Engineer: The target is an ABM domain-containing protein, with this sequence: MIRFRVGEAVQREFGPRLAAAVEVLSRQKGFVAARTGRNVDDPELLALTMEWENVGSYRRALSPFEVKMAAVPLLSEAIDEPTAYESFEAAHLP

The starting antibody Fv, numbered sequentially along each chain, is: VH: QVQLVQSGAEVKKPGASVKVSCKASGYTFTSSFMQWVRQAPGQGLEWMGEIIPDDNEAEYTENFKDRVTMTRDTSTSTVYMELSSLRSEDTAVYYCAREILRKGLFLLFDVWGQGTLVTVSS VL: DIQMTQSPSSLSASVGDRVTITCGASENIDILLNWYQQKPGKAPKLLIYGASNLADGVPSRFSGSGSGTDFTLTISSLQPEDFATYYCQNTFESPWTFGQGTKVEIK

In silico complex, binder last:
């Protein structure tokens, strides 16, 4: 899960950039799904969640030039926080 | 915390092979790439290749692809680098380093092993 | 492969000096460049990632800047512990090539 703080004045320009990055990443081997969202209480807080087959798939997906051209400008603007999560079933939480 | 501990120094003759180990602790071994970098005496850093411990896939530079093999043992959280057909030019300190990603984007080698000196002499 | 060229190869400076080291890439690497410090007999230590982001625990006298092909590491006030060799590294495209290094010595 990757979050962005994007001022309302620039969200119109940010949205197409986010969509372009997701589209390029979605074509990479091992991509499963992506969702975009905006916080209902804080409209400047945007979220991108992606699901990949494994860590290696995501890391390799960053290698192609077209992915870098789309993803680097976008992801460099992300909030600097832990973004990688492993999947689990809630009933199996210890 | 996160630690990479490498095997000890080795002395080899030309034509032999060497296998350097790198034992990881303090993190999920299969969640990160492991990098190998060497440094000849008085020289700079040379990237050799990388391995994903999760699926045991490795990638090597052109200079080493015919002589290097990287493997791992998930039960011991250990990565291995084997270099064959050794020459005197292969005398160097060999480092393992953990790769992490920041903001899902920035590749960085944040933790390094202590280095393993391999000396190749006739 | 992307070639990384550092300048100068070595320099002598006094404690308290402002030191500037440059790194040039043979191709546009955007901001995907790291800086490392290495002291004799020790493994490299990460200083800067993504051209300008200070790694955890690194003193604020270190800073990085640049994008595209031209990058700079700056030490604002050199300390005795900063005498080391500094390397830049391409992280745009494999192989993850390093610059040849810049040795910073006490004058």
């Amino acid at each position: 899960m990757i979050r962005f703080r994007v001022g309302e004045a620039v969200q119109r320009e940010f949205g197409p950039r986010l969509a372009a990055a997701v589209e390029v990443l979605s074509r990479q081997k091992g991509f499963v799904a992506a969702r975009t969202g905006r916080n209902v209480d804080d409209p400047e807080l945007l979220a991108l969640t992606m699901e990949w087959e494994n860590v290696g798939s995501y890391r390799r997906a960053l290698s192609p030039f077209e992915v870098k051209m789309a993803a680097v400008p976008l992801l460099s603007e992300a909030i600097d926080e832990p973004t990688a999560y492993e999947s689990f079933e809630a009933a199996h939480l210890p | 915390q996160v630690q990479l501990v490498q095997s000890g120094a080795e002395v080899k003759k030309p034509g032999a092979s060497v296998k350097v180990s790198c034992k990881a602790s303090g993190y999920t071994f299969t969640s990160s790439f492991m990098q190998w970098v060497r440094q000849a005496p008085g020289q700079g850093l040379e990237w050799m290749g990388e391995i994903i411990p999760d699926d045991n896939e490795a990638e090597y530079t052109e200079n080493f692809k015919d002589r290097v093999t990287m493997t791992r043992d998930t039960s011991t959280s250990t990565v291995y680098m084997e270099l064959s057909s050794l020459r005197s030019e292969d005398t160097a300190v060999y480092y393992c380093a953990r790769e992490i990603l920041r903001k899902g984007l920035f590749l960085l080698f944040d933790v390094w092993g202590q280095g393993t000196l391999v000396t190749v002499s006739s | 492969d992307i070639q990384m060229t550092q300048s100068p190869s070595s320099l002598s400076a006094s404690v308290g000096d402002r030191v500037t080291i440059t790194c040039g890439a043979s191709e546009n690497i955007d901001i995907l460049l790291n800086w490392y410090q290495q002291k004799p007999g020790k493994a490299p230590k990460l200083l800067i990632y993504g051209a300008s982001n200070l790694a955890d625990g690194v003193p604020s006298r270190f800073s990085g800047s640049g994008s595209g092909t031209d990058f700079t590491l700056t030490i604002s006030s050199l300390q005795p512990e900063d005498f080391a060799t500094y390397y830049c590294q391409n992280t745009f495209e494999s192989p993850w090539t390093f610059g040849q290094g810049t040795k910073v010595e006490i004058k």

Analyst: Every structure and binding effect here is predicted rather than measured.

Engineer: True or false: with heavy-chain Glu99 to Trp and Gly104 to Lys, the antibody no longer binds as well.

Analyst: True, predicted binding is far weaker. In the parent's CDR-H3, Glu99 forms a salt bridge with target Arg59, and the Gly104 backbone hydrogen-bonds to target Tyr58. The mutant has no reliable pose, so lost charge pairing and crowding are only plausible causes.

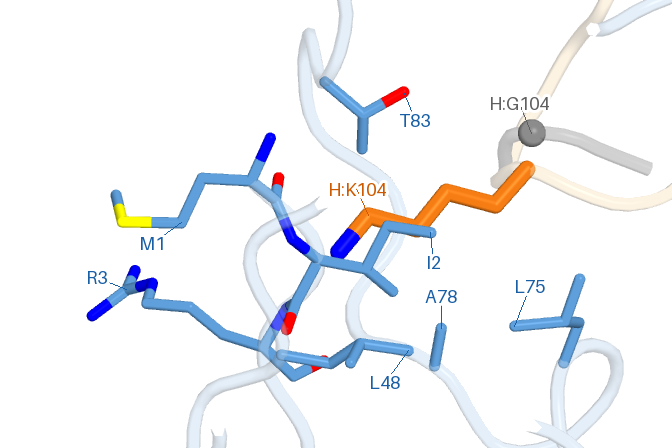
Heavy-chain Gly104 to Lys, overlaid on the parent's pose near target Ile2, Leu75 and Thr83, with old side chains gray, new ones orange and the target blue. The close-ups each come from a single predicted structure, whose polar contacts are dashed; a bond that most other predictions lack is treated as absent in the text.

Engineer: Does heavy-chain Phe106 to Ile make it stickier?

Analyst: No, it models as about equally sticky, and the parent stays. Phe106 rests against target Ser76, whereas Ile makes no lasting contact. New heavy-chain hydrogen bonds to target Glu86 may offset the lost packing.

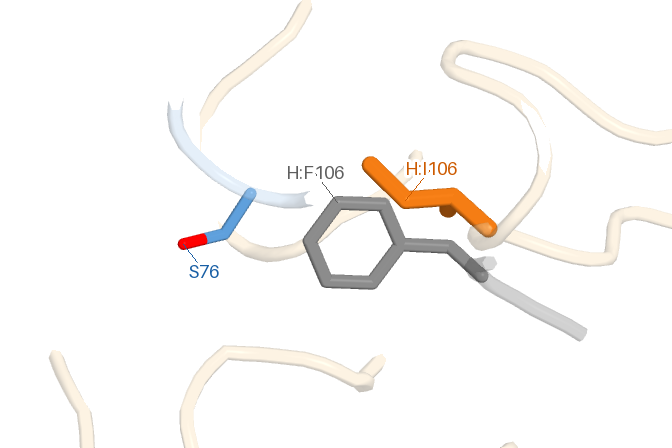
Heavy-chain Phe106 to Ile beside target Ser76.

Engineer: Is heavy-chain Leu105 to Arg with light-chain Glu93 to Leu worth synthesizing for tighter binding?

Analyst: No, it is predicted to bind worse. Leu105 lies on target Val72, Leu75 and Ser76. Arg hydrogen-bonds to Ser76 but leaves Leu75, while light-chain Leu93 picks up target Phe65. A charge may suit this greasy patch poorly, though neither mutation is isolated.

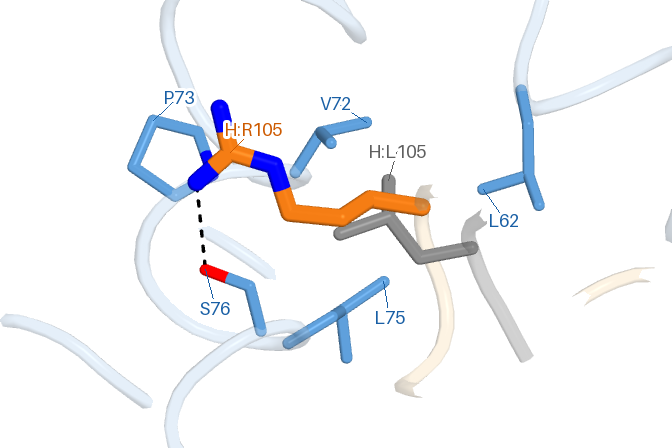
Heavy-chain Leu105 to Arg near target Val72, Leu75 and Ser76.

Engineer: True or false: heavy-chain Ser31 to Gly with Asp54 to Glu weakens binding.

Analyst: False, predicted binding improves, and this becomes the parent. In CDR-H2, Asp54 only grazes target Asn54. Glu, one carbon longer, packs against it and hydrogen-bonds to the target's Val55 backbone. Position 31 just brushes Val55 either way. Extra reach may help, but the pair shares the credit.

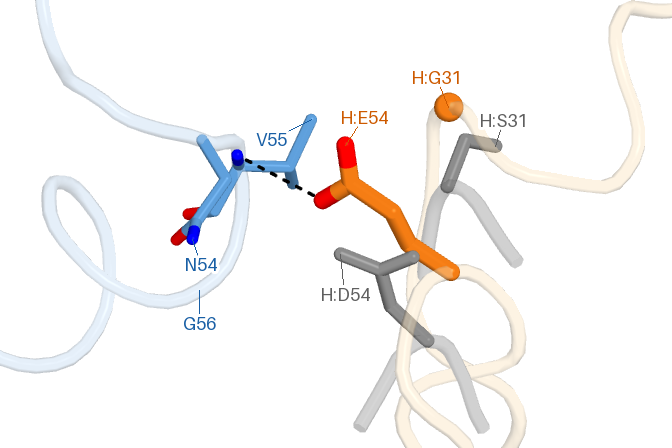
Heavy-chain Asp54 to Glu and Ser31 to Gly beside target Asn54, Val55 and Gly56.

Engineer: Is it stickier with heavy-chain Leu105 to Ile and light-chain Trp96 to Tyr?

Analyst: No, predicted binding is about level, so neither is kept. Ile105 retains target Val72 and Leu75 and adds Leu62. Tyr96 hydrogen-bonds to target Arg59, which Trp hardly reaches. The added contacts bring no evident gain.

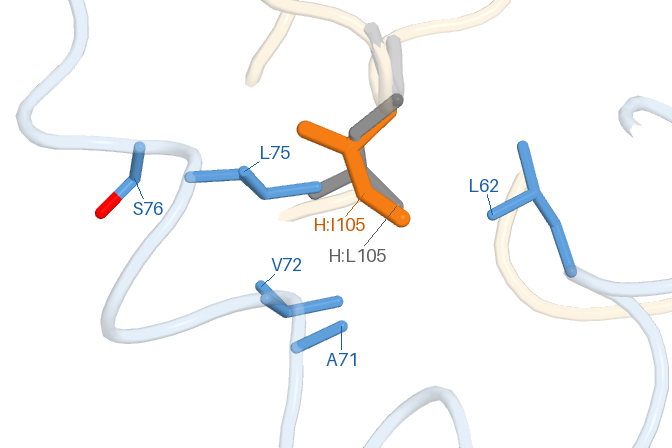
Heavy-chain Leu105 to Ile near target Leu62, Val72 and Leu75.

Engineer: Is heavy-chain Glu50 to Pro with Leu101 to Asn worth making?

Analyst: No, it is expected to bind far worse. Pro50 loses Glu's salt bridge to target Arg59, and heavy-chain Glu99 loses its own. Asn101 trades packing on target Tyr58 and Leu62 for a hydrogen bond to Thr83, probably poor compensation.

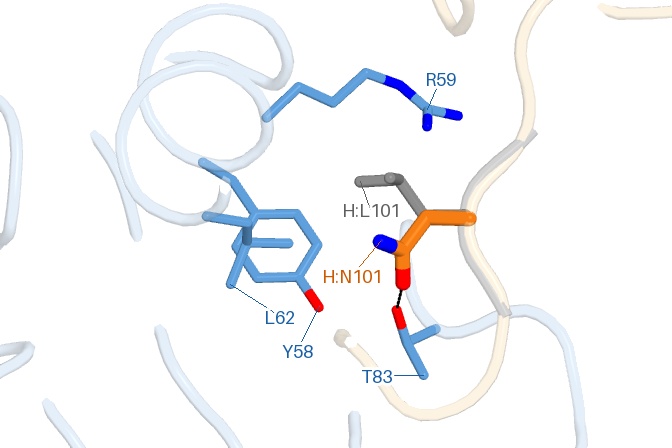
Heavy-chain Leu101 to Asn near target Tyr58, Leu62 and Thr83.

Engineer: True or false: heavy-chain Leu105 to Tyr loosens the grip.

Analyst: False, the predicted grip tightens, making this the parent. Tyr keeps Leu's contacts with target Val72 and Leu75, adds Leu62 and Ala71, and hydrogen-bonds to Lys68 and the Leu62 backbone. Neighbouring heavy-chain Phe106 gains packing too. The ring seems to fill the hydrophobic patch while its hydroxyl finds polar partners.

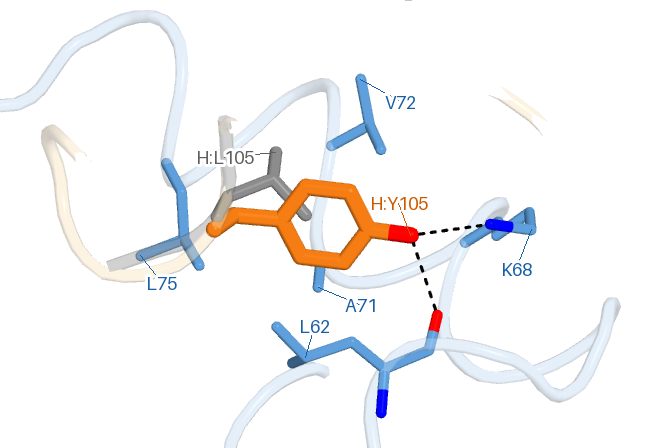
Heavy-chain Leu105 to Tyr among target Leu62, Lys68, Ala71, Val72 and Leu75.

Engineer: Do heavy-chain Gly31 to Ser and light-chain Trp96 to Tyr make it stickier?

Analyst: No, it is predicted to be much less sticky. Ser31, like Gly, only skims target Val55. Tyr96 again bonds to target Arg59, while heavy-chain Tyr105 loses its bond to target Lys68. These small shifts don't readily explain so large a drop.

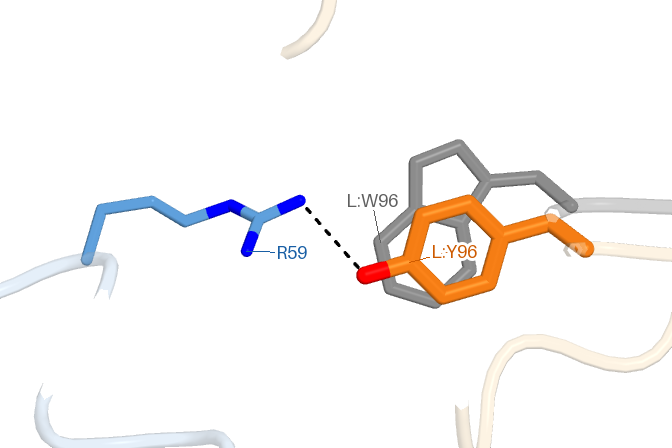
Light-chain Trp96 to Tyr beside target Arg59.

Engineer: Would heavy-chain Tyr105 to Ser be worth synthesizing?

Analyst: No, computed binding falls sharply. Ser still touches target Val72 and Leu75 but loses Leu62, Ala71 and both hydrogen bonds. A hydroxyl apparently needs the ring's bulk and reach here.

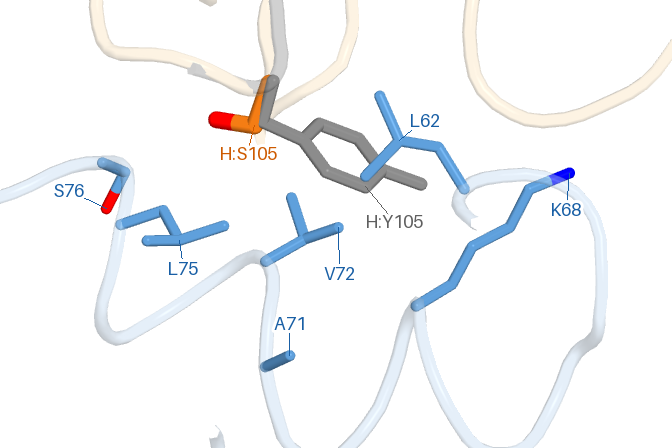
Heavy-chain Tyr105 to Ser near target Leu62, Lys68, Val72 and Leu75.

Engineer: True or false: with heavy-chain Gly104 to Ala and Leu107 to Pro, it binds less well than the parent.

Analyst: True, and the predicted loss is large. Ala104 keeps the backbone bond to target Tyr58 and adds Ile2 and Thr83. Pro107 loses Leu's faint touch on target Arg59, and heavy-chain Glu50's salt bridge there disappears. Both mutations restrict the backbone and may distort CDR-H3.

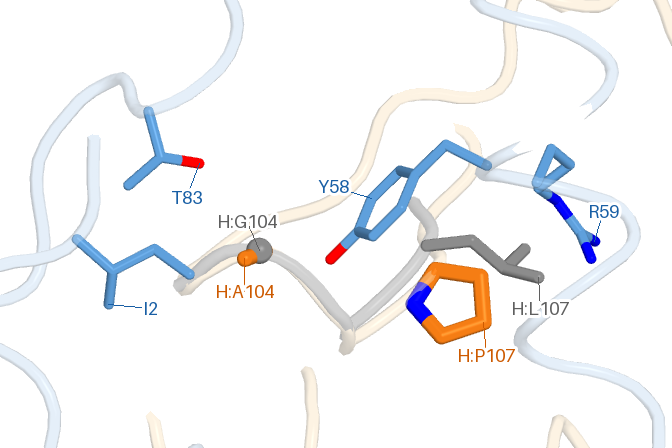
Heavy-chain Gly104 to Ala and Leu107 to Pro near target Ile2, Tyr58, Arg59 and Thr83.

Engineer: Is heavy-chain Gly104 to Tyr with light-chain Asn53 to Glu any stickier?

Analyst: No, it models as far less sticky. Tyr104 reaches target Ile2, Met50 and Trp52, but the backbone bond to Tyr58 goes, as does heavy-chain Tyr105's bond to target Lys68. Light-chain position 53, previously out of contact, puts a negative charge near target Asp80. Crowding or repulsion could be responsible.

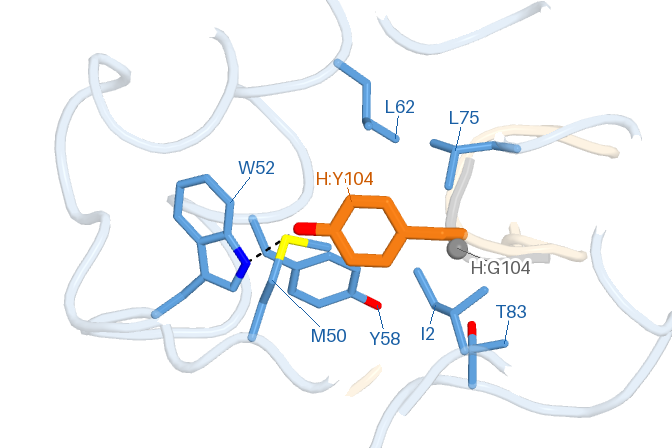
Heavy-chain Gly104 to Tyr among target Ile2, Met50, Trp52 and Tyr58.

Engineer: Should I synthesize heavy-chain Lys103 to Arg with light-chain Ile31 to Leu?

Analyst: No, expect much weaker binding. Arg103 keeps Lys's bond to the target's Ser76 backbone and adds a salt bridge to Asp80. However, Leu31 loses Ile's packing on target Val72, and heavy-chain Tyr105 loses both hydrogen bonds, which may outweigh the new charge pair.

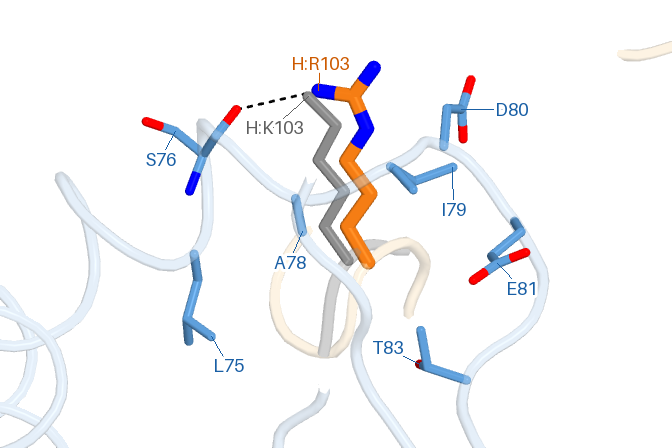
Heavy-chain Lys103 to Arg near target Ser76, Ala78 and Asp80.

Engineer: True or false: heavy-chain Gly31 to Ser with Tyr105 to Leu costs affinity.

Analyst: True, predicted affinity drops. Position 31 still barely meets target Val55. Leu105 holds only target Val72 and Leu75, without Tyr's hydrogen bonds, and heavy-chain Phe106 slips off those same residues. That fits the earlier gain from Tyr alone.

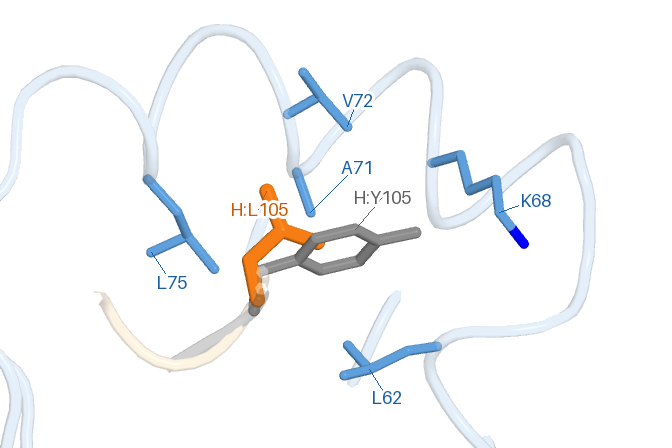
Heavy-chain Tyr105 to Leu near target Leu62, Lys68, Val72 and Leu75.

Engineer: Do heavy-chain Ser32 to His and Phe33 to Leu make it stickier?

Analyst: Yes, it is predicted to be stickier, and it becomes the parent. In CDR-H1, His32 loses Ser's glancing contact with target Val55. Leu33 keeps target Arg59 but gives up Phe's contacts with Val55 and Gly56, while heavy-chain Ile52 settles against Gly56. The contacts don't clearly explain the gain.

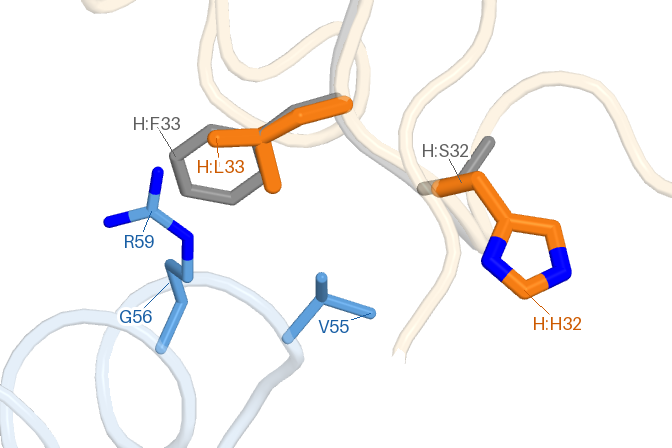
Heavy-chain Phe33 to Leu and Ser32 to His near target Val55, Gly56 and Arg59.

Engineer: Is heavy-chain Glu99 to Lys with Phe106 to Tyr worth making?

Analyst: No, predicted binding is far worse, with no dependable pose. In the parent, Glu99 pairs with target Arg59, and Phe106 lies on target Val72, Leu75 and Ser76. Lys would plausibly repel Arg59, though Tyr's share is unknown.

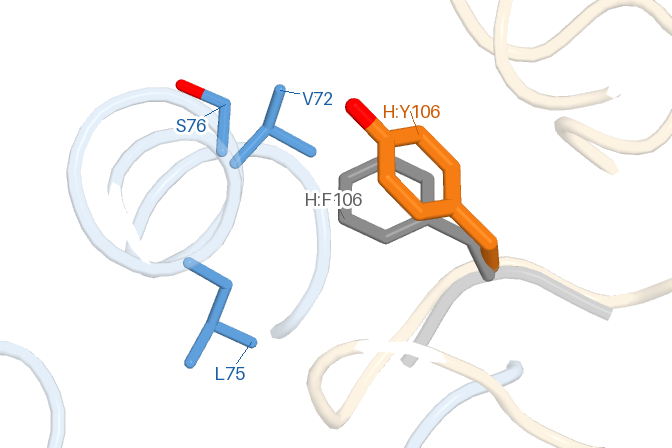
Heavy-chain Phe106 to Tyr near target Val72, Leu75 and Ser76.

Engineer: True or false: heavy-chain Leu33 to Gln with Leu101 to His weakens binding.

Analyst: True, it is modelled as weaker. Gln33 still packs against target Arg59 and adds a hydrogen bond. His101 keeps target Leu62 but loses Tyr58. As with Asn, a polar residue may fit poorly here, though neither appears alone.

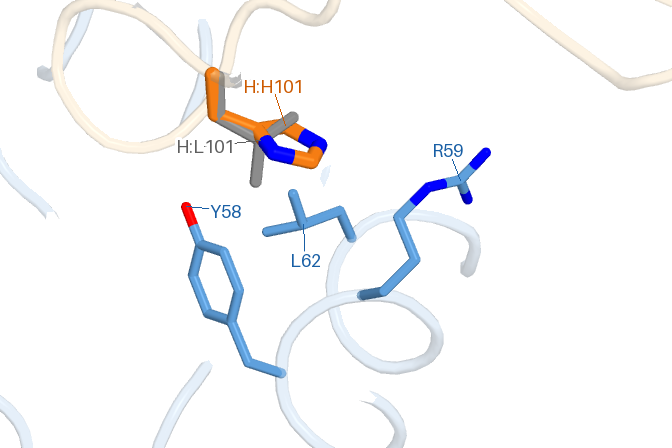
Heavy-chain Leu101 to His near target Tyr58, Arg59 and Leu62.

Engineer: Is it stickier with heavy-chain Leu107 to Ile and light-chain Tyr49 to Arg?

Analyst: No, it is predicted to be far less sticky. Position 107 remains marginal to target Arg59. In the light-chain framework, Arg49 replaces Tyr's packing and hydrogen bond with a salt bridge to target Asp80. Heavy-chain Tyr105 loses both hydrogen bonds, suggesting that CDR-H3 shifts.

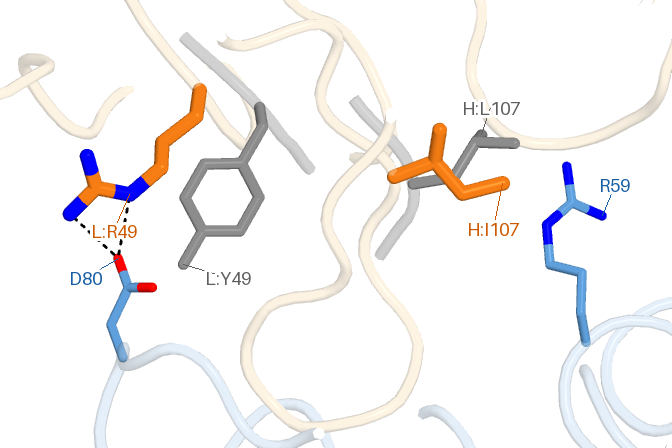
Light-chain Tyr49 to Arg and heavy-chain Leu107 to Ile, with target Asp80 and Arg59.

Engineer: Which design comes out best?

Analyst: The one carrying heavy-chain Ser31 to Gly, Ser32 to His, Phe33 to Leu, Asp54 to Glu and Leu105 to Tyr. It has a confidently modelled interface and far better predicted binding than the start.

Its sequence is: VH: QVQLVQSGAEVKKPGASVKVSCKASGYTFTGHLMQWVRQAPGQGLEWMGEIIPEDNEAEYTENFKDRVTMTRDTSTSTVYMELSSLRSEDTAVYYCAREILRKGYFLLFDVWGQGTLVTVSS VL: DIQMTQSPSSLSASVGDRVTITCGASENIDILLNWYQQKPGKAPKLLIYGASNLADGVPSRFSGSGSGTDFTLTISSLQPEDFATYYCQNTFESPWTFGQGTKVEIK

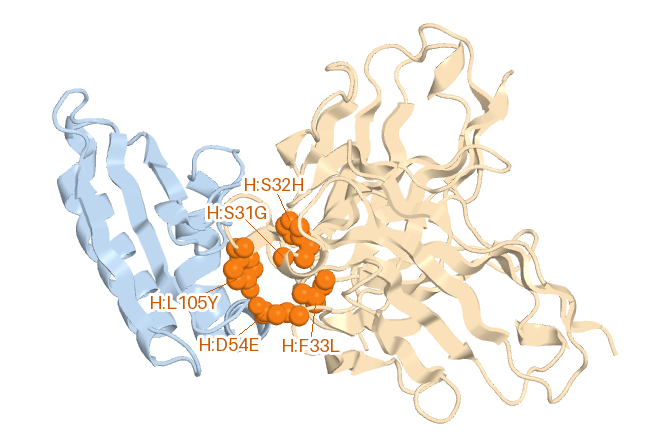
The final complex, with the target pale blue, the antibody pale orange and mutated side chains as orange spheres.

Engineer: What does this target want from a binder?

Analyst: The predictions favor acids facing its arginines: heavy-chain Glu50 and Glu99 at Arg59, and Asp55 and Glu57 at Arg60. Heavy-chain Glu54 supplies the reach to the target's Val55 backbone.

The target's hydrophobic patch, from Tyr58 to Leu75, favors heavy-chain Leu101 and especially Tyr105, which combines broad packing with hydrogen bonds. Heavy-chain Phe106 and light-chain Ile31 and Phe92 pack alongside. Target Asp80 is served by heavy-chain Arg102 and Lys103 and light-chain Tyr49.

The predictions argue against a small residue at heavy-chain 105. On evidence from paired mutations, they also disfavor removing the acids at Arg59, replacing heavy-chain Gly104, making heavy-chain 101 polar, or adding salt bridges to Asp80 at the expense of Tyr105's hydrogen bonds.